The target is an HPr family phosphocarrier protein from Gammaproteobacteria.

Target sequence: MKMETARVTNPQGLHARSAATIVKLATLFESSIELKNGAKVANAKNIMALLLLEASKGTQLTVCTDGIDEAQALAQMIRLIEDNFGETSTPSP

Starting nanobody binder, numbered sequentially along its chain: QLQLVESGGGLVQAGGSMRLSCAASRNIDDFATGWHRQAPGKQRELVAKIADDFTYYADSVKGRFTISRDNTKNTVYLQMNSLKVEDTAVYYCAAIDIFTGAKYWGQGTQVTVSS

Predicted structure:
Amino acid sequence: MKMETARVTNPQGLHARSAATIVKLATLFESSIELKNGAKVANAKNIMALLLLEASKGTQLTVCTDGIDEAQALAQMIRLIEDNFGETSTPSP
Amino acid sequence: QLQLVESGGGLVQAGGSMRLSCAASRNIDDFATGWHRQAPGKQRELVAKIADDFTYYADSVKGRFTISRDNTKNTVYLQMNSLKVEDTAVYYCAAIDIFTGAKYWGQGTQVTVSS
């Protein structure tokens, strides 16, 4: 099992689009993946659980991974959170 | 109800290239899709997965294989370069619905790499 923290920095926090993006990434891994906001815990492969975290801008999320690919799962989840759930990816002309 | 049909397998010499295709019976935007393989006498193993722009590769194929997806054609591709004899296996297309977790498998296509 591995864990690390990341801060939510996107303006809208964890909402429907960012939750779907999390699920898409999390589903690539065999490991279990949990996101924690204080006492609230969500399975990262379950979009409804993620929405219930109520993780707004500035929230410190703890990411916990456990399984055969746990190190890669953790690294990519942390990177996604720090990249504003991919919402900073804007098409360039 | 999602059907997956693989194509593109066959015999290839080591060092060669091959491209596998997996045609889905409907839109796959909300699926994580990918390729697994099973060599004789071994367990089925993950090769590569893709969802949106996210990709995942097994260590044994990194730098040699590329997964891609064309959502307008409902098709997943696996470009296999620098093939090795140990890449010999039946390759299966797989999809998982990201909202429900339902899993779907193709029938498989044989890839044989000769030295």

All structures and effects described here came from comparing computed models of the complex, not from measurement.

The first variant combined Tyr56Ile in the binder's CDR2 loop with Ile98Val in CDR3. Tyr56 had rested against target Leu28, Phe29 and Gln72, and Ile98 against target Lys24. The pair gave a large gain in predicted affinity and was carried forward. Ile56 kept Leu28 and Phe29, while Val98 touched target Val23 and Thr27 as well as Lys24. Binder Asp30 also gained a salt bridge to Lys24, and binder Ala51 reached Leu28. Smaller side chains may have let the loops settle closer to the target helix, though this variant could not credit either substitution alone.

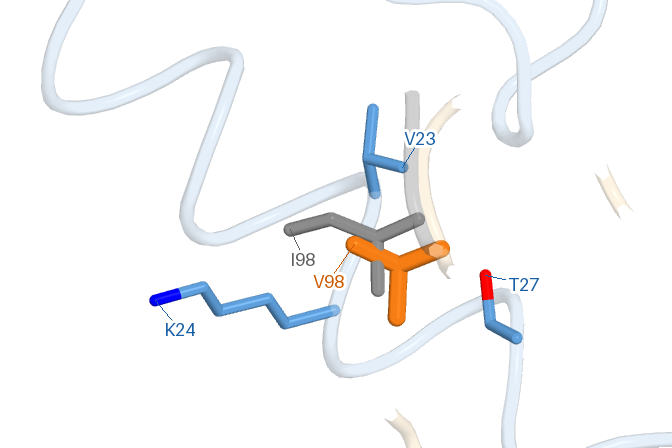
Ile98Val is shown with target Val23, Lys24 and Thr27, with the old side chain gray, the new one orange and target residues blue. Throughout, dashed lines are the polar contacts of just the one model drawn; only those that persist from model to model count as bonds in the text.

Phe54Met replaced a CDR2 ring that lay against target Thr21, Leu25 and Leu80. Predicted binding was diminished, and Phe54 stayed. Methionine touched target Thr21, Lys24 and Leu25 but lost Leu80, suggesting that a flexible chain spanned this largely hydrophobic patch less well than a broad ring.

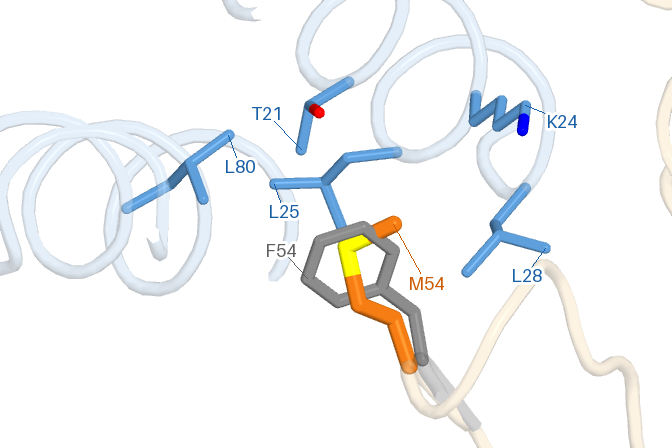
Phe54Met is shown with target Thr21, Lys24, Leu25, Leu28 and Leu80.

Phe54Leu exchanged the same ring for a branched aliphatic side chain. The binder's modelled engagement was severely impaired, and the substitution was dropped. No reliable bound arrangement emerged, so contacts could not explain the loss, although hydrophobicity alone seemed insufficient here.

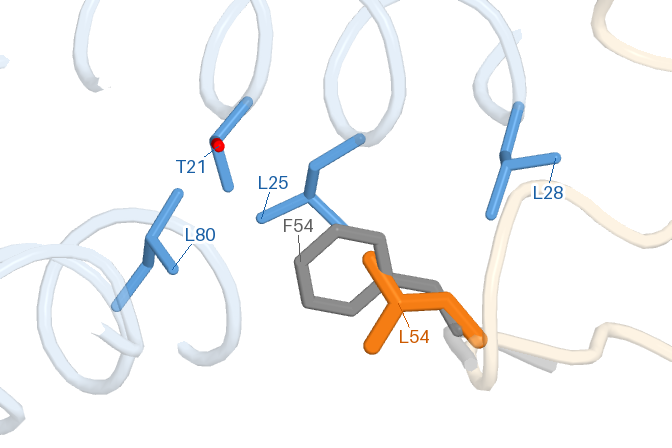
Phe54Leu is shown with target Thr21, Leu25, Leu28 and Leu80.

Ala102Glu put a negative charge at a CDR3 position that had no stable contact with the target. Afterward, computed affinity was about the same, and alanine was retained. Glutamate found no lasting partner either, which probably explained its lack of effect.

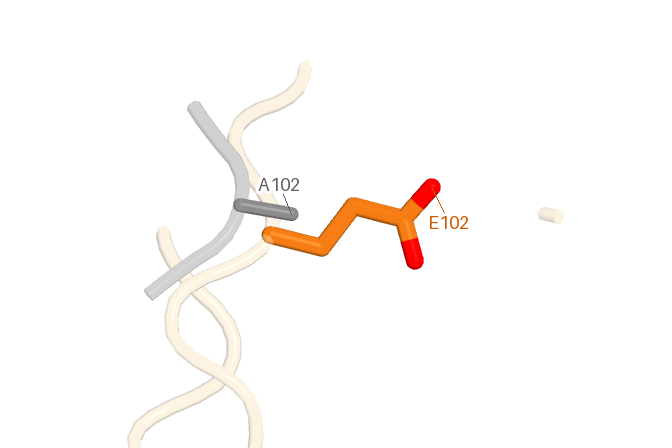
Ala102Glu is shown with no target residue near enough to draw.

Ile96Ala shortened a CDR3 side chain that leaned on target Thr27. The result was a loss of predicted affinity, so Ile96 remained. Alanine made no consistent contact, apparently because its single methyl group could not reach the helix.

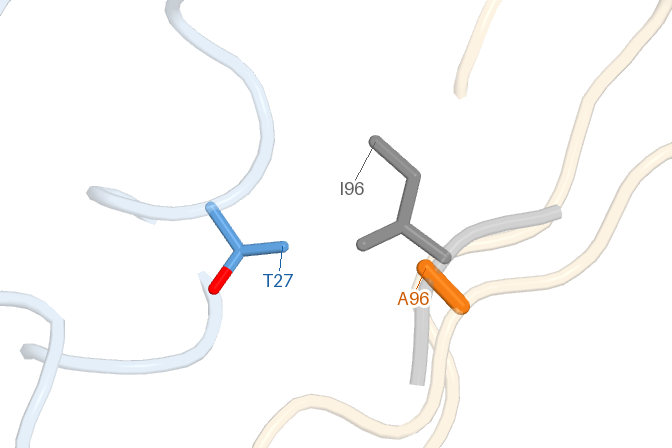
Ile96Ala is shown beside target Thr27.

Asp52Ala and Thr55Val were examined together in CDR2. Asp52 had lain against target Lys24 and formed a salt bridge with it, whereas Thr55 only grazed target Leu28 and Gln76. Modelled binding was weakened, and neither was kept. Ala52 hardly reached Lys24, and Val55 remained as peripheral as threonine. The lost charge pair was the likelier cause, but the substitutions were not separated.

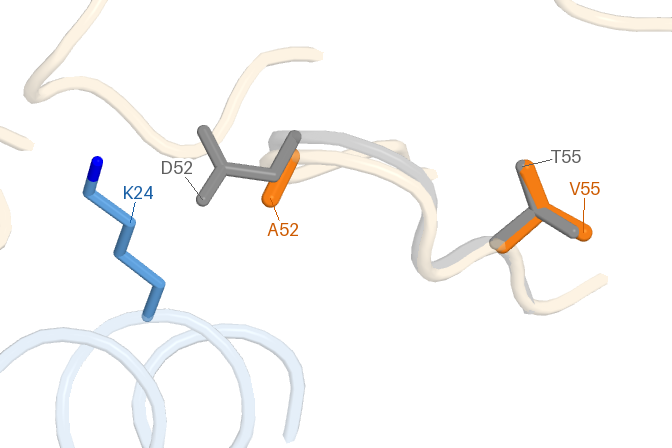
Asp52Ala and Thr55Val are shown with target Lys24.

Phe99Tyr added a hydroxyl to the CDR3 ring that contacted target Ile47. Engagement was predicted to be roughly preserved, and the best design so far stood. Tyrosine made the same contact, so the shared ring probably did the work.

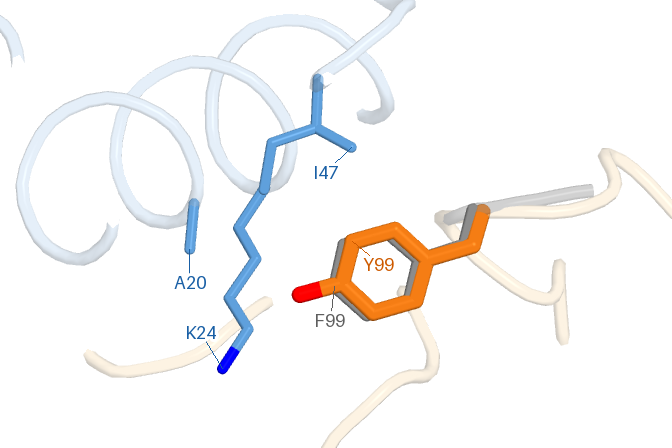
Phe99Tyr is shown with target Ala20, Lys24 and Ile47.

Gly101Gln introduced a side chain at a CDR3 position that had lacked any persistent target contact. After this substitution, predicted affinity was higher, and the variant became the best design so far. Gln101 hydrogen-bonded to target Thr27 and rested against target Lys45. Glutamine appeared long enough to cross the gap, with an amide suited to this polar part of the site.

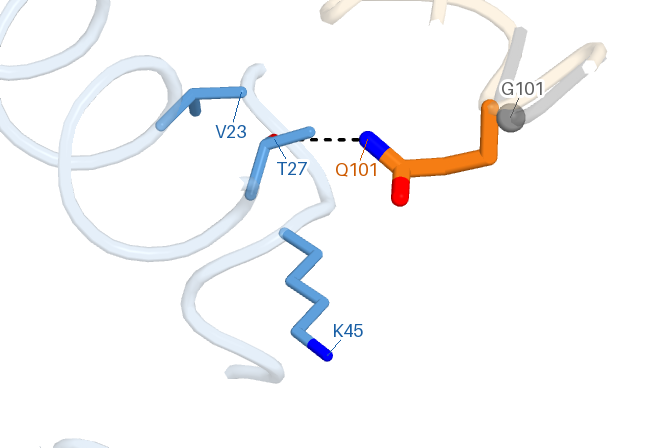
Gly101Gln is shown with target Val23, Thr27 and Lys45.

Ile56Trp enlarged the binder residue that sat against target Leu28 and Phe29. It brought a large loss of predicted affinity and was discarded. Tryptophan kept only Phe29, and binder Lys49 lost its salt bridge to target Glu30 while gaining a hydrogen bond to the backbone of target Thr27. The bulky indole probably fitted poorly and disturbed its neighbors.

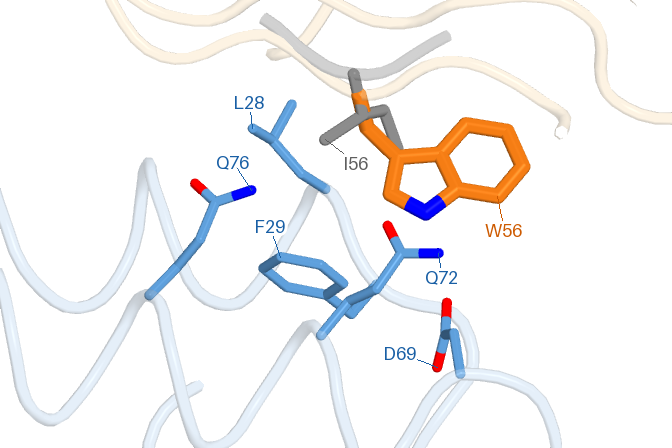
Ile56Trp is shown with target Leu28, Phe29, Asp69, Gln72 and Gln76.

Thr33Val in CDR1 was paired with Ile96Thr. Binder Thr33 had made no regular contact, while Ile96 touched target Thr27. Computed binding was essentially unaffected, and the pair was not adopted. Val33 stayed out of the interface, and Thr96 still met Thr27. Threonine branches like isoleucine, which may have preserved the contact that alanine lost.

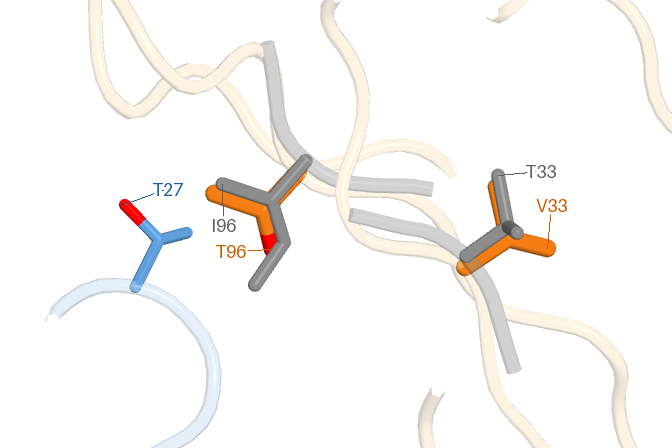
Ile96Thr and Thr33Val are shown with target Thr27.

Another variant joined Phe54Leu to Ile96Thr, altering both the ring on target Thr21, Leu25 and Leu80 and the side chain on target Thr27. Expected engagement was impaired, and both were set aside. Thr96 held its contact, and binder Lys49 gained a hydrogen bond to the Thr27 backbone, but Leu54 reached only Leu25. Together with the larger loss from Phe54Leu alone in an earlier design, this pointed to leucine covering too little of the patch.

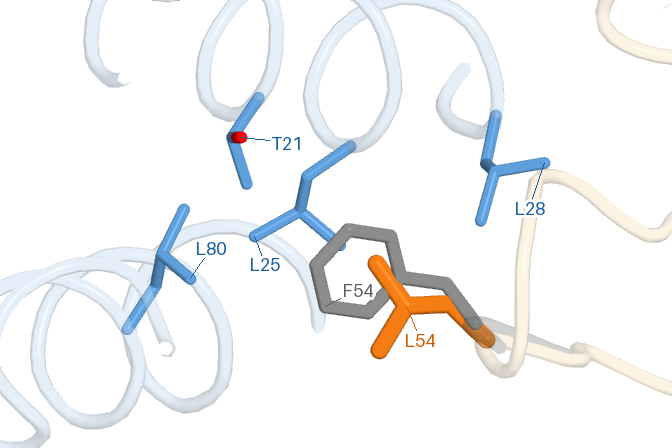
Phe54Leu is shown among target Thr21, Leu25, Leu28 and Leu80.

Ala51Thr and Asp52Glu enlarged adjacent CDR2 residues. Ala51 had touched target Lys24 and Leu28, and Asp52 had both pressed against Lys24 and paired with its charge. Predicted affinity was much lower afterward, so neither was retained. Thr51 kept alanine's partners, Glu52 kept the salt bridge without the close packing, and binder Phe54 gained contact with Lys24. These modest shifts did not readily explain so large a loss, though crowding by either substitution was possible.

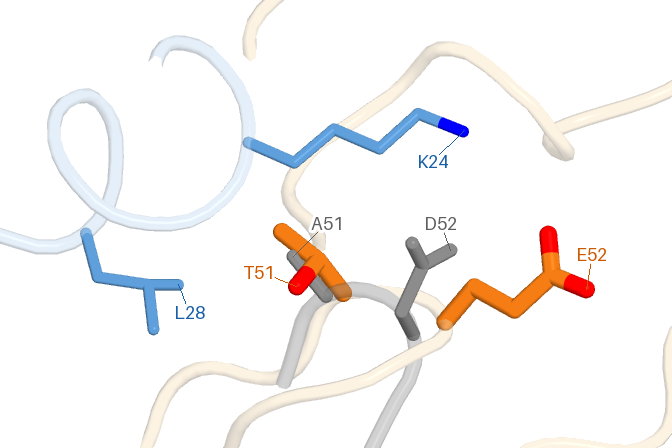
Ala51Thr and Asp52Glu are shown with target Lys24 and Leu28.

Gln101Phe replaced the binder glutamine that hydrogen-bonded to target Thr27 and touched target Lys45. Predicted affinity fell, and Gln101 was kept. Phenylalanine still met Lys45 but could not form the hydrogen bond, supporting the inference that glutamine contributed through its polar tip as well as its reach.

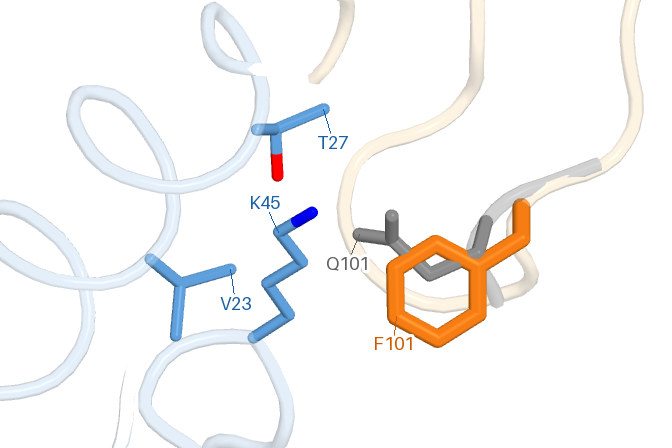
Gln101Phe is shown with target Val23, Thr27 and Lys45.

Val98Ile, a return to the starting residue, was examined with Ala102Glu. Binder Val98 had contacted target Val23, Lys24 and Thr27, while Ala102 had no settled partner. Modelled binding was little changed, and the best design so far stayed in place. Ile98 touched only Lys24, binder Asp30 lost its salt bridge to that lysine, and Glu102 remained unengaged. Tolerance of these losses suggested that Tyr56Ile had supplied much of the first variant's gain, although it was never tested alone.

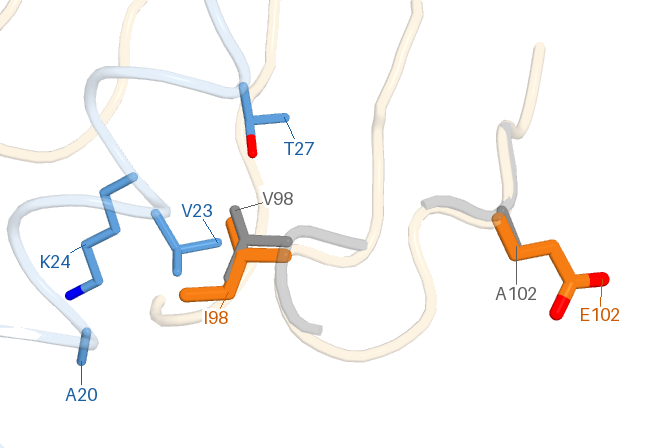
Val98Ile and Ala102Glu are shown with target Ala20, Val23, Lys24 and Thr27.

Ile96Thr was then made by itself, at the binder position resting on target Thr27. Predicted engagement was about maintained, and isoleucine stayed. Threonine again kept the contact, implying that reach mattered more here than a wholly nonpolar side chain.

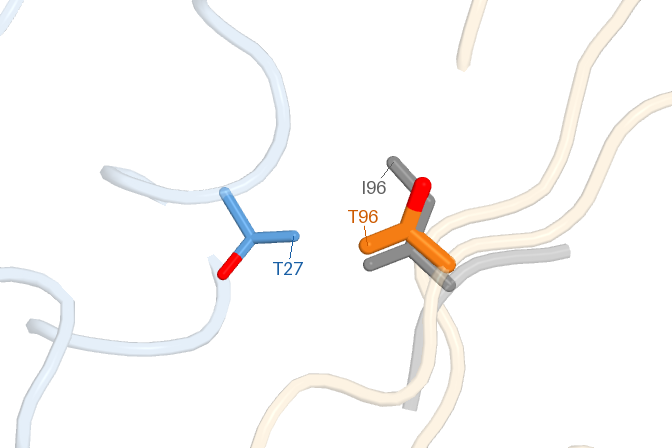
Ile96Thr is shown beside target Thr27.

Ala102Glu was repeated alone, now next to binder Gln101, with Ala102 still making no stable target contact. Computed affinity was about the same, and the substitution was not carried forward. Glutamate again engaged nothing consistently, as expected of a position outside the interface.

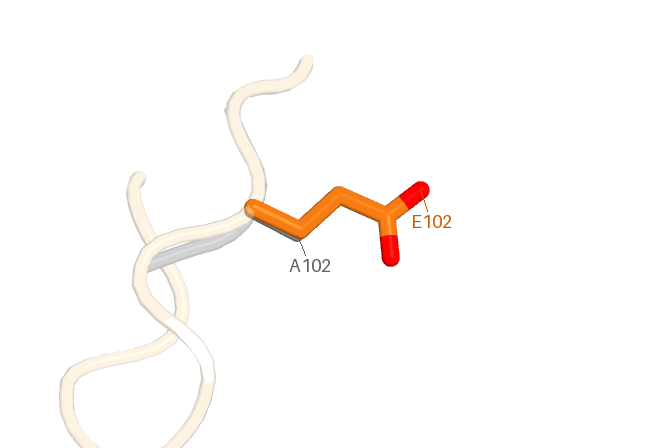
Ala102Glu is shown without target residues, none being close enough to draw.

Asp29Tyr in CDR1 was combined with Ile56Leu. Binder Asp29 had made a backbone hydrogen bond to target Lys24, and Ile56 lay against target Leu28 and Phe29. Predicted affinity came out roughly level, and neither substitution was adopted. Tyr29 only brushed Lys24 and Leu56 kept only target Phe29, while binder Thr55 gained a backbone hydrogen bond to target Gln76. That bond may have offset the losses, but the separate effects were unresolved.

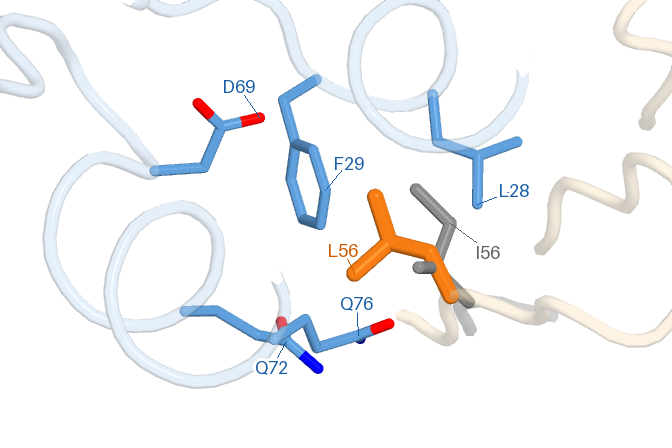
Ile56Leu is shown with target Leu28, Phe29, Asp69, Gln72 and Gln76.

The best design overall carried Tyr56Ile, Ile98Val and Gly101Gln. Its interface was modelled with confidence, and its predicted binding was far better than that of the starting design.

Final sequence: QLQLVESGGGLVQAGGSMRLSCAASRNIDDFATGWHRQAPGKQRELVAKIADDFTIYADSVKGRFTISRDNTKNTVYLQMNSLKVEDTAVYYCAAIDVFTQAKYWGQGTQVTVSS

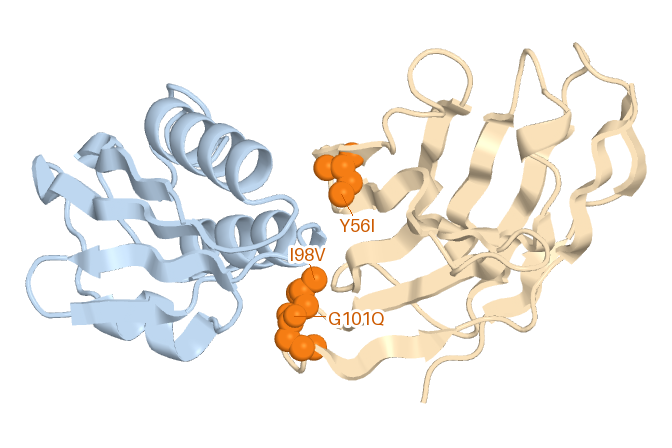
The whole final complex is shown with the target pale blue, the binder pale orange and the side chains that differ from the start as orange spheres.

The predictions favored a binder fitted closely around target Lys24, Thr27 and Leu28, with CDR2 the most sensitive loop. Binder position 54 did best with phenylalanine spanning target Thr21, Leu25 and Leu80. Position 56 suited a medium aliphatic side chain, with isoleucine covering target Leu28 and Phe29. The compact binder pair Ala51 and Asp52 was preferred beside Lys24, and the final model also held salt bridges from binder Asp30 to Lys24 and from binder Lys49 to target Glu30, though neither of those two binder residues was varied.

In CDR3, the predictions favored glutamine at 101 for its hydrogen bond to target Thr27, and a side chain at 96 able to reach the same residue, either isoleucine or threonine. They accepted valine or isoleucine at 98, and phenylalanine or tyrosine at 99 against target Ile47, while glutamate at 102 offered nothing. They argued against methionine or leucine at 54, tryptophan at 56, alanine at 96, phenylalanine at 101, enlarging 51 and 52 together and, less certainly, removing the charge at 52.